User: An arginine juts from a helix of the Bifidobacterium single-stranded DNA-binding protein, where it meets a tyrosine, a backbone segment and acidic side chains of a 67-residue minibinder.

Target: MGAVKTVLMVEGNLARDPRFWRSDGSRPAFLSFTILHTARVRDESGGWVDGRTTGVDVTFSGAGAERMHDRMESAPGVFVRGARVVALGDVADVPNAWIGSNGEAGASLRLLGYRIFPDQLVNQARRARRDMATEADARPSDVAGPGARTVAVEDPGGGDDFDPWADD

Starting binder: MEEPISYEELMRRLREAYRRYGSPSSPEFRREARELLRRFLANSAYPFDGEDIEFYMYYIAYRIARQ

The predicted pose of the binder on its target:
Amino acid sequence: MGAVKTVLMVEGNLARDPRFWRSDGSRPAFLSFTILHTARVRDESGGWVDGRTTGVDVTFSGAGAERMHDRMESAPGVFVRGARVVALGDVADVPNAWIGSNGEAGASLRLLGYRIFPDQLVNQARRARRDMATEADARPSDVAGPGARTVAVEDPGGGDDFDPWADD
Amino acid sequence: MEEPISYEELMRRLREAYRRYGSPSSPEFRREARELLRRFLANSAYPFDGEDIEFYMYYIAYRIARQ
């Protein structure tokens, strides 16, 4: 048993499609996810607006990366840009850090991934609403206007959407 | 073999179980929550395994307890 370890469970949406690098005999396989969360904050008029977006990189290596990649390939379309996910892993000792083009410093935590899976509660709720609307009244299958998510402001939830628990 | 469970029914039954057993660490709550979640995820395109379900159950239980 090593020193005290920090384990995190994080939720958010994928910033991009995951990246996988196959083993090449000298380097182990590697799989990387970037999970984003955007806070919702009150503005001066009492409305909700997007606050800071933070990110966490979740990485798998070696056999773990190969196993996770196999699971991803068995379910295409699940882990794509924007998909809501939950991940669990150990906090790496060195975060990512950079200086942006405007001179701003940025940083993100890195997790050595143990598990990642889709947040099916969020994903299924979205599909169920879509299916009900299509069957019930022949409305357009999607609501494209800003009104479709206008009340996301009632929750200080994470990600690009609200917390699926918002009804409570 | 098992009947699918909707999101609404899952959440209703999870909240009821939390009220009944008083704690998300209760073995009775965890047993019921695990089974409900397994039923809910049975139709998922993603092949959730048993450990995925355990960690997802922990995540959900924490969210319910924090309401």

How should I read the trials on this design?

Model: All structures and binding effects here are computed, and however believable, none is measured. Each trial alters the current lead, the best binder so far, and is compared with it.

User: What does Tyr46 to Arg do? This binder loop residue nestles among target Met68, Val78, Phe79, Phe117 and Pro118 and hydrogen-bonds to that arginine, Arg71.

Model: It is predicted to diminish binding greatly, so the starting design stays. No reliable bound arrangement emerges. A positive charge probably suits neither the hydrophobic pocket nor neighboring Arg71.

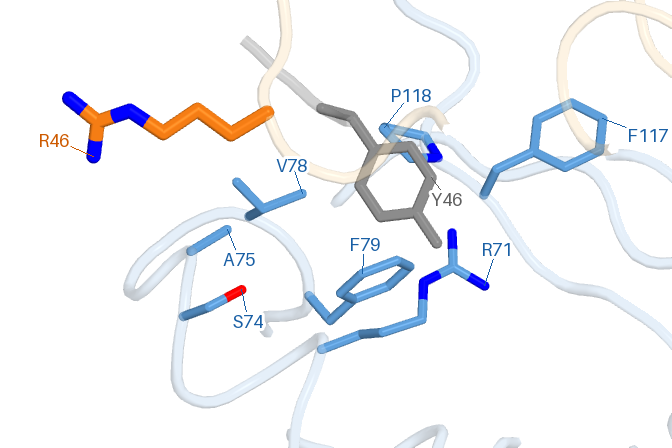
Tyr46 to Arg, with the old side chain gray, the new one orange and target residues, including Arg71, Phe79 and Phe117, blue. The close-ups each come from a single predicted structure, whose polar contacts are dashed; some don't hold up in repeat predictions, and the text doesn't count them.

User: And Leu41 to Tyr with Ile60 to Val? Leu41, in helix 2, touches target Gln120; Ile60, in helix 3, touches target Leu121.

Model: The pair underperforms in silico and is dropped. Both new residues keep the same partners, so the contacts leave the loss unexplained.

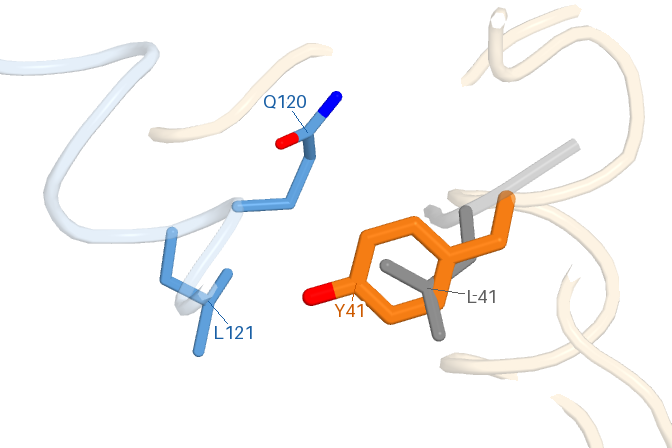
Leu41 to Tyr beside target Gln120 and Leu121.

User: What about Ala45 to Tyr with Pro47 to Ala, in the loop? Ala45 grazes target Ala75 and Val78, while Pro47 has a backbone hydrogen bond with target Arg71.

Model: Predicted affinity falls. Tyr45 only brushes Ala75, and Ala47 keeps the backbone bond, but binder Glu51 and Tyr56 lose hydrogen bonds to target Tyr114 and Asp119, respectively. The altered loop may shift helix 3.

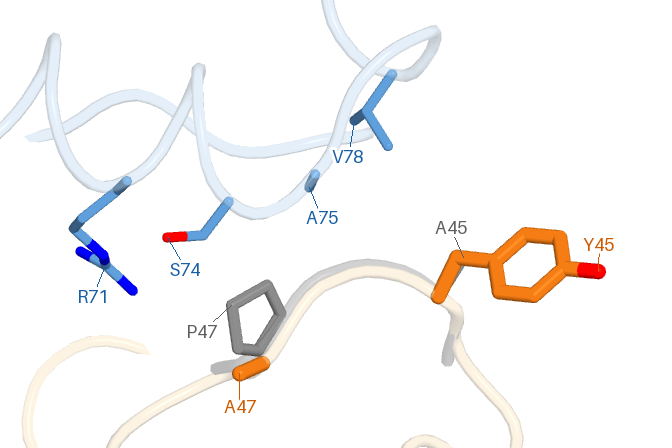
Ala45 to Tyr and Pro47 to Ala near target Arg71, Ala75 and Val78.

User: Binder Phe55, in helix 3, lies against target Met9, Leu88, Tyr114, Arg115 and Phe117. How does Phe55 to Leu fare?

Model: It is predicted to boost binding and joins the current lead. Leucine keeps those partners except Met9, and binder Glu51 now leans on Tyr114. A smaller hydrophobic side chain may sit more comfortably on these strands.

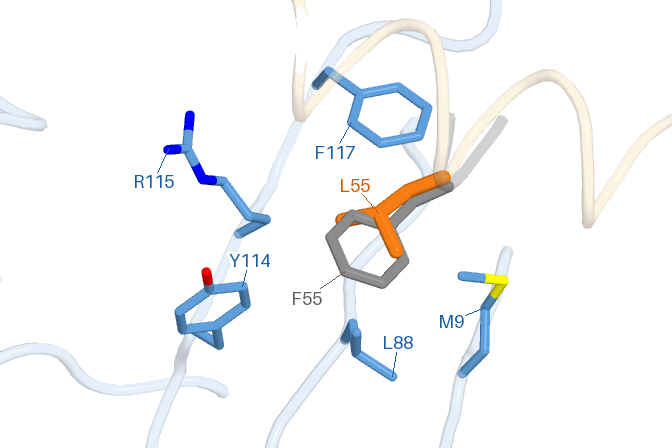
Phe55 to Leu against target Met9, Leu88, Tyr114, Arg115 and Phe117.

User: What follows from Asp49 to Glu with Leu55 to Ile? Loop residue Asp49 forms salt bridges with target Arg71 and Arg115, and Leu55 covers the strands.

Model: Predicted affinity is about level, and the current lead stands. Glu49 keeps the bridges and also rests against Arg71, while Ile55 retains leucine's partners, consistent with conservative substitutions.

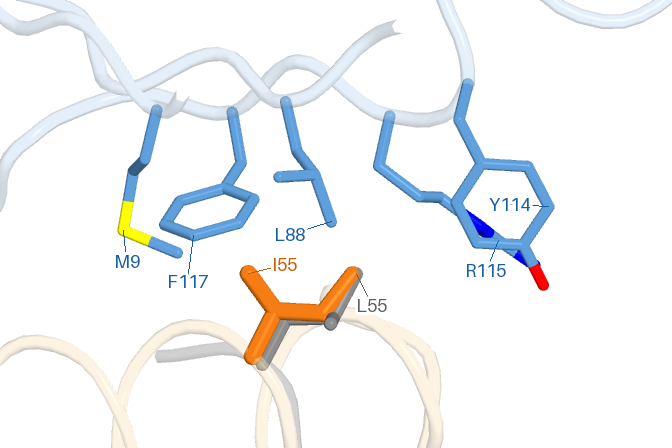
Leu55 to Ile against target Leu88, Tyr114, Arg115 and Phe117.

User: And Ile60 to Phe with Ile64 to Ala? In the current lead, both helix 3 isoleucines touch target Trp165, and Ile60 also meets target Leu121.

Model: This is a predicted loss. Phe60 contacts target Phe162 and Pro164 instead, Ala64 still reaches Trp165, and binder Tyr7 and Met11 leave Leu121. The new contacts with the target's tail may not repay the disturbance around Leu121.

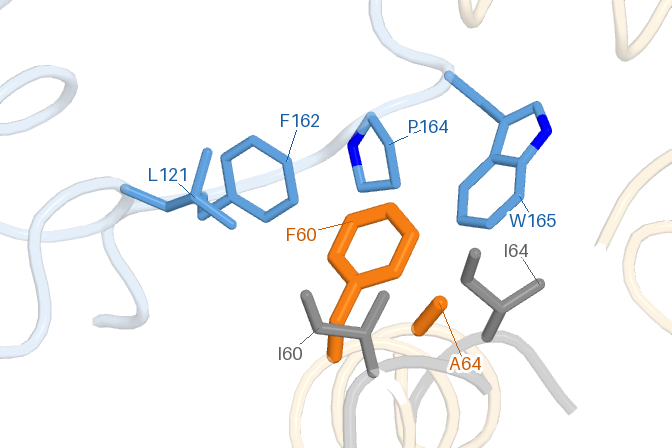
Ile60 to Phe and Ile64 to Ala near target Leu121, Phe162, Pro164 and Trp165.

User: What of Asp52 to Thr with Gln67 to Ile? Asp52, in helix 3, bridges target Arg71 and Arg115 and touches Phe117; terminal Gln67 meets target Trp165.

Model: Together they are predicted to destabilize the complex. Thr52 keeps only Phe117, Ile67 has no lasting partner, and binder Tyr46 loses its hydrogen bond to Arg71. Removing the charge between the arginines is the likely cause, though it is not isolated.

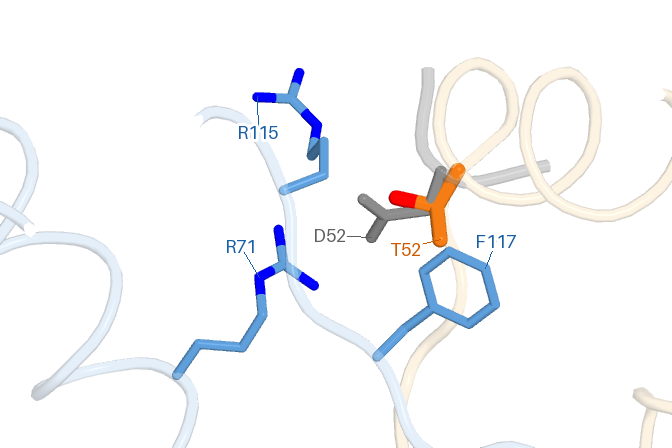
Asp52 to Thr beside target Arg71, Arg115 and Phe117.

User: How about Met11 to Leu with Tyr62 to Trp? Met11, in helix 1, touches target Leu121 and Trp165; Tyr62, in helix 3, makes no persistent contact.

Model: The pair outperforms in silico, and both carry forward. Leu11 keeps those partners and adds target Pro164, while Trp62 stays off the interface. Better hydrophobic fit is plausible, but neither substitution can be credited alone.

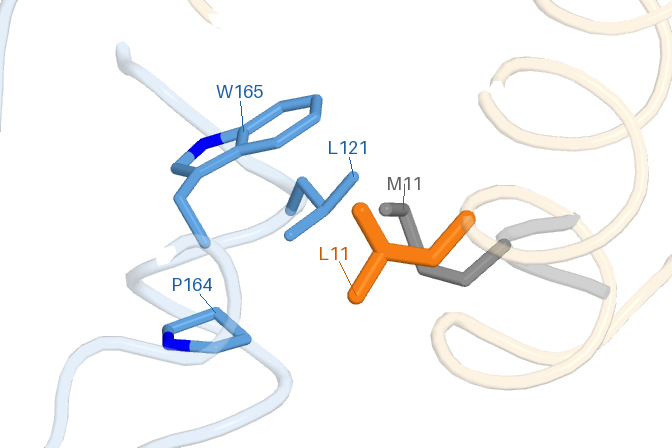
Met11 to Leu near target Leu121, Pro164 and Trp165.

User: What about Tyr7 to Phe with Leu11 to Ile? In helix 1, Tyr7 now touches target Ala125 and Pro164, and Leu11 touches target Leu121, Pro164 and Trp165.

Model: Predicted affinity falls sharply. Phe7 lies against target Leu121, Gln124, Ala125 and Phe162, but Ile11 retains only Pro164. Isoleucine's branching near the backbone may fit poorly, though the missing tyrosine hydroxyl could also matter.

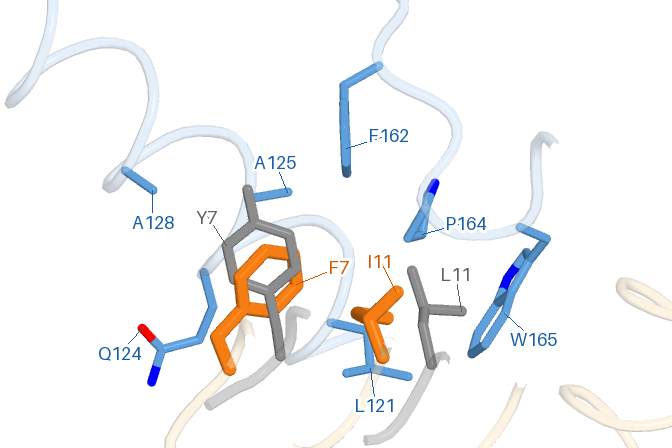
Tyr7 to Phe and Leu11 to Ile near target Leu121, Ala125, Phe162 and Pro164.

User: And Leu10 to Tyr with Phe40 to Ile? Leu10, in helix 1, meets target Leu121; Phe40, in helix 2, spans target Gln120, Leu121 and Gln124.

Model: They are predicted to diminish binding. Both new residues touch Leu121, but Ile40 misses the glutamines and binder Leu11 loses Leu121. The broad ring at position 40 probably covers this target helix better.

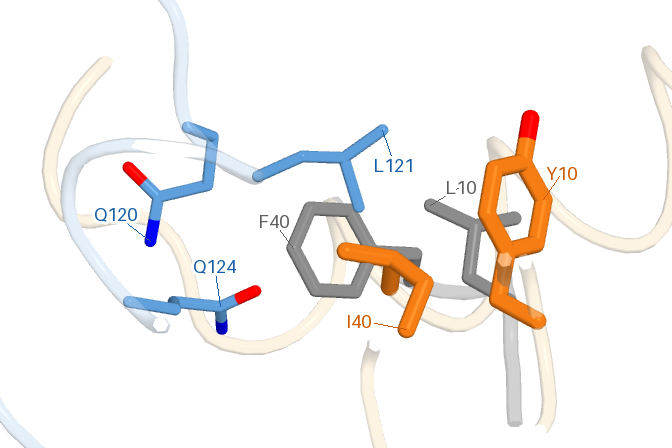
Leu10 to Tyr and Phe40 to Ile beside target Gln120, Leu121 and Gln124.

User: What does Pro47 to Val do on its own, at the backbone hydrogen bond with target Arg71?

Model: It brings a large predicted loss. Val47 merely skims Arg71, and binder Ser44 loses its hydrogen bond to target Gln120. Proline's rigidity may shape the loop, which would also fit the earlier alanine result.

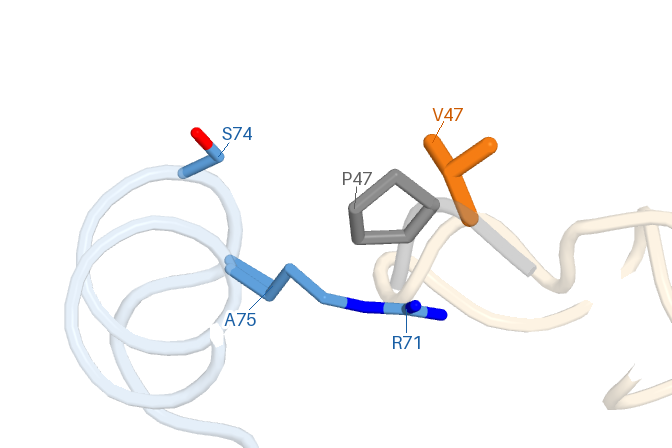
Pro47 to Val near target Arg71, Ser74 and Ala75.

User: How does Tyr46 to Phe fare with Asp49 to Glu? Tyr46 fills its pocket and hydrogen-bonds to target Arg71; Asp49 pairs with target Arg71 and Arg115.

Model: This variant underperforms badly in silico. Phe46 occupies the pocket without the hydrogen bond, and Glu49 adds a salt bridge to target Arg67. Binder Arg63 loses its bridge to target Glu11. The absent hydroxyl may contribute, but this trial cannot separate the substitutions.

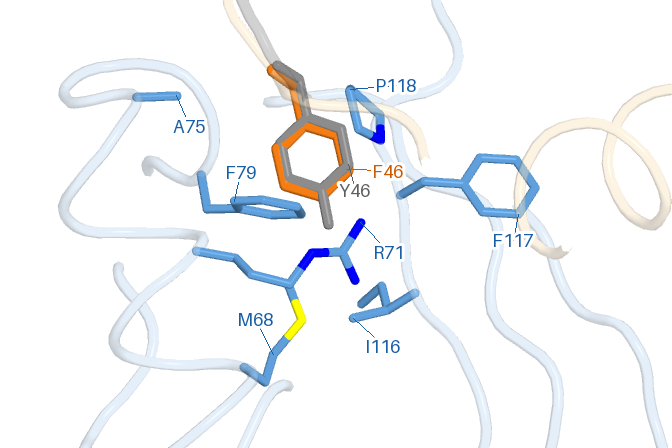
Tyr46 to Phe amid target Met68, Arg71, Phe79 and Phe117.

User: And Tyr46 to Phe alone, removing just the hydroxyl beside target Arg71?

Model: That is a predicted loss, though smaller than the pair's. The ring keeps its neighbors and adds target Phe117, yet the hydrogen bond is gone, suggesting that the hydroxyl matters. Glu49 apparently deepens the loss in this setting.

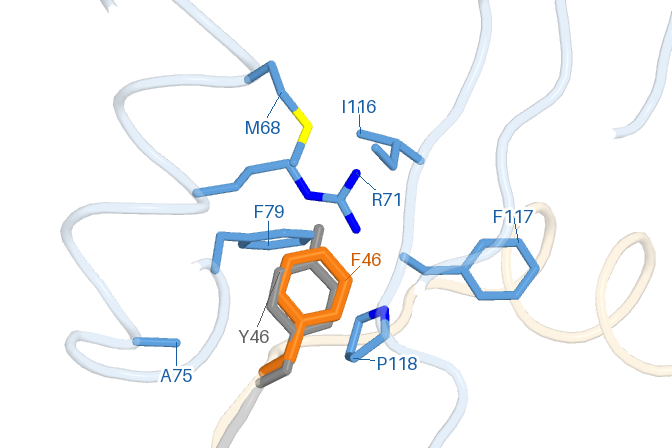
Tyr46 to Phe alone, with target Arg71, Ala75, Phe79 and Pro118.

User: What about Tyr7 to Arg with Asp49 to Glu? Tyr7 rests on target Ala125 and Pro164, and Asp49 bridges target Arg71 and Arg115.

Model: Predicted affinity rises, and both enter the current lead. Arg7 lies along target Leu121 and Ala125 and hydrogen-bonds to the Leu121 backbone. Glu49 keeps the bridges, and binder Glu51 regains one with Arg115. Since earlier trials containing Glu49 show no gain, Arg7 is the likelier contributor, though it is not tested alone.

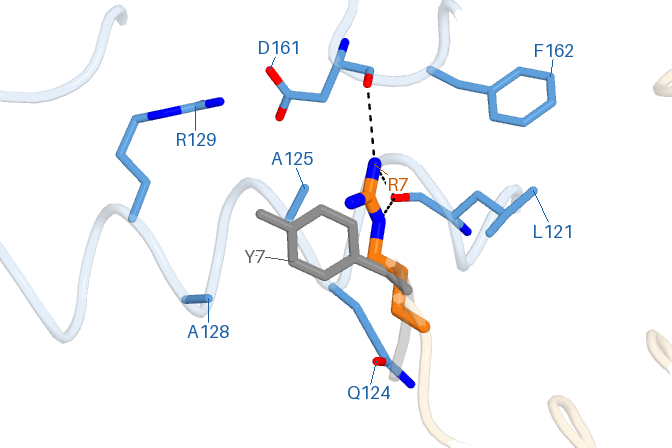
Tyr7 to Arg near target Leu121, Gln124 and Ala125.

User: And Arg7 to Val with Phe48 to Ser? Arg7 holds that backbone bond, while loop residue Phe48 touches target Phe117, Pro118 and Gln120.

Model: They are predicted to destabilize the complex severely. Val7 still touches target Leu121 and Ala125 but lacks the hydrogen bond, and Ser48 finds no stable partner. Losing the bond, the aromatic cover or both could explain it.

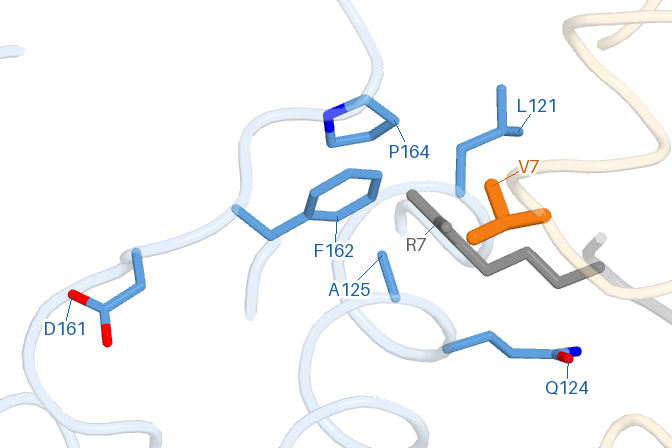
Arg7 to Val near target Leu121, Gln124 and Ala125.

User: What happens with Ile64 to Leu and Gln67 to Glu? Near the binder's end, both only graze target Pro164, and Gln67 also brushes target Asp163.

Model: The result is a predicted loss. Neither new residue holds a contact, so the interface explains little. Repulsion between glutamate and the target's acidic tail is one possibility.

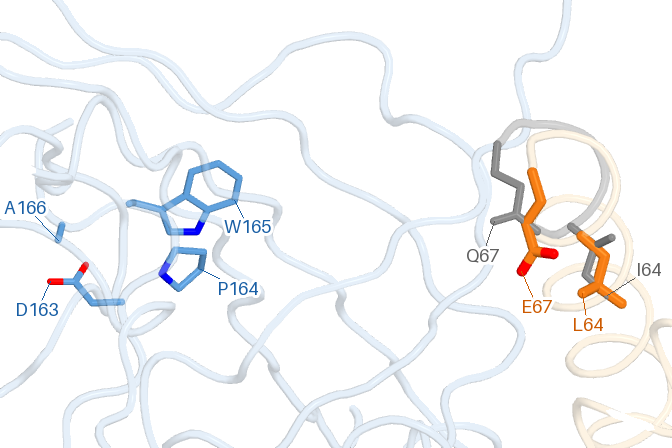
Ile64 to Leu and Gln67 to Glu near target Asp163, Pro164 and Trp165.

User: How about Leu55 to Ala with Ile60 to Val? Leu55 now touches target Met9, Leu88, Arg115 and Phe117, and Ile60 touches target Leu121.

Model: Predicted binding is essentially unchanged, and neither is kept. Ala55 retains only Phe117, and Val60 moves to target Trp165. New contacts, including a salt bridge from binder Arg7 to target Asp163, may offset the reduced packing.

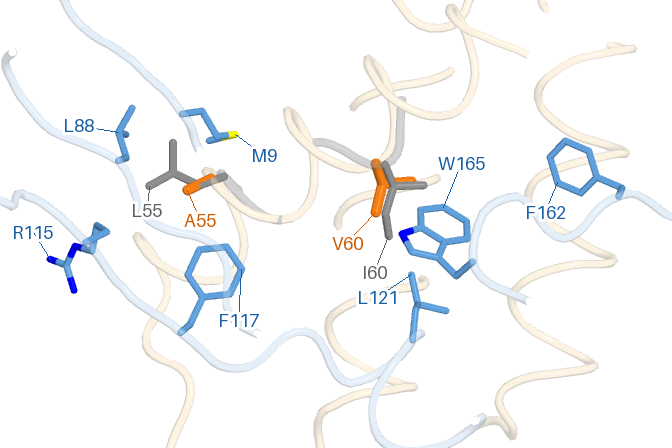
Leu55 to Ala and Ile60 to Val with target Leu88, Phe117, Leu121 and Trp165.

User: Which design comes out best overall?

Model: The one carrying Tyr7 to Arg, Met11 to Leu, Asp49 to Glu, Phe55 to Leu and Tyr62 to Trp. It far outperforms the start in silico, with a confidently modelled interface.

Final binder: MEEPISREELLRRLREAYRRYGSPSSPEFRREARELLRRFLANSAYPFEGEDIELYMYYIAWRIARQ

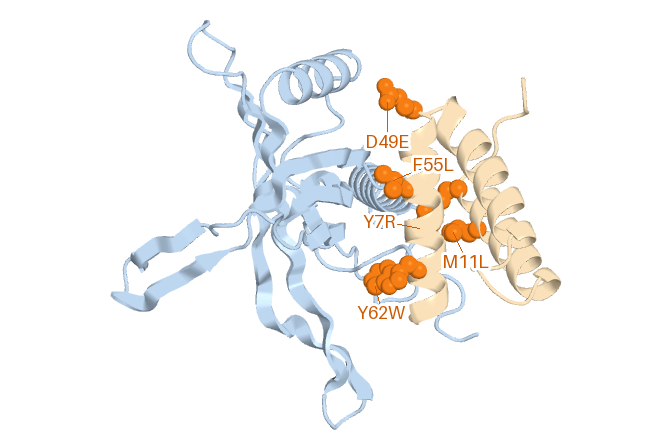
The final complex, with the target pale blue, the binder pale orange and side chains differing from the start as orange spheres.

User: So what does this target want from a binder?

Model: The predictions favor a binder loop built around target Arg71: Tyr46 with both ring and hydroxyl, and rigid Pro47. Single substitutions support these directly. Paired trials suggest keeping aromatic Phe48 over target Phe117 and Pro118, and acidic Asp52 between target Arg71 and Arg115, where binder Glu49 and Glu51 add negative charge.

Around target Leu121, they favor hydrophobic binder residues Leu10, Leu11, Phe40 and Ile60, plus Arg7 reaching the backbone. On the target's strands, binder position 55 does better with leucine than phenylalanine and appears to tolerate other aliphatic residues. Binder Tyr56 and Tyr59 hydrogen-bond to target Asp119 and Glu11, respectively, but remain untested.

The predictions disfavor arginine or phenylalanine at binder position 46, replacing Pro47, and combinations that strip the charge from position 52 or the rings from positions 40 and 48. Extra contacts with the target's tail do not by themselves ensure a predicted gain.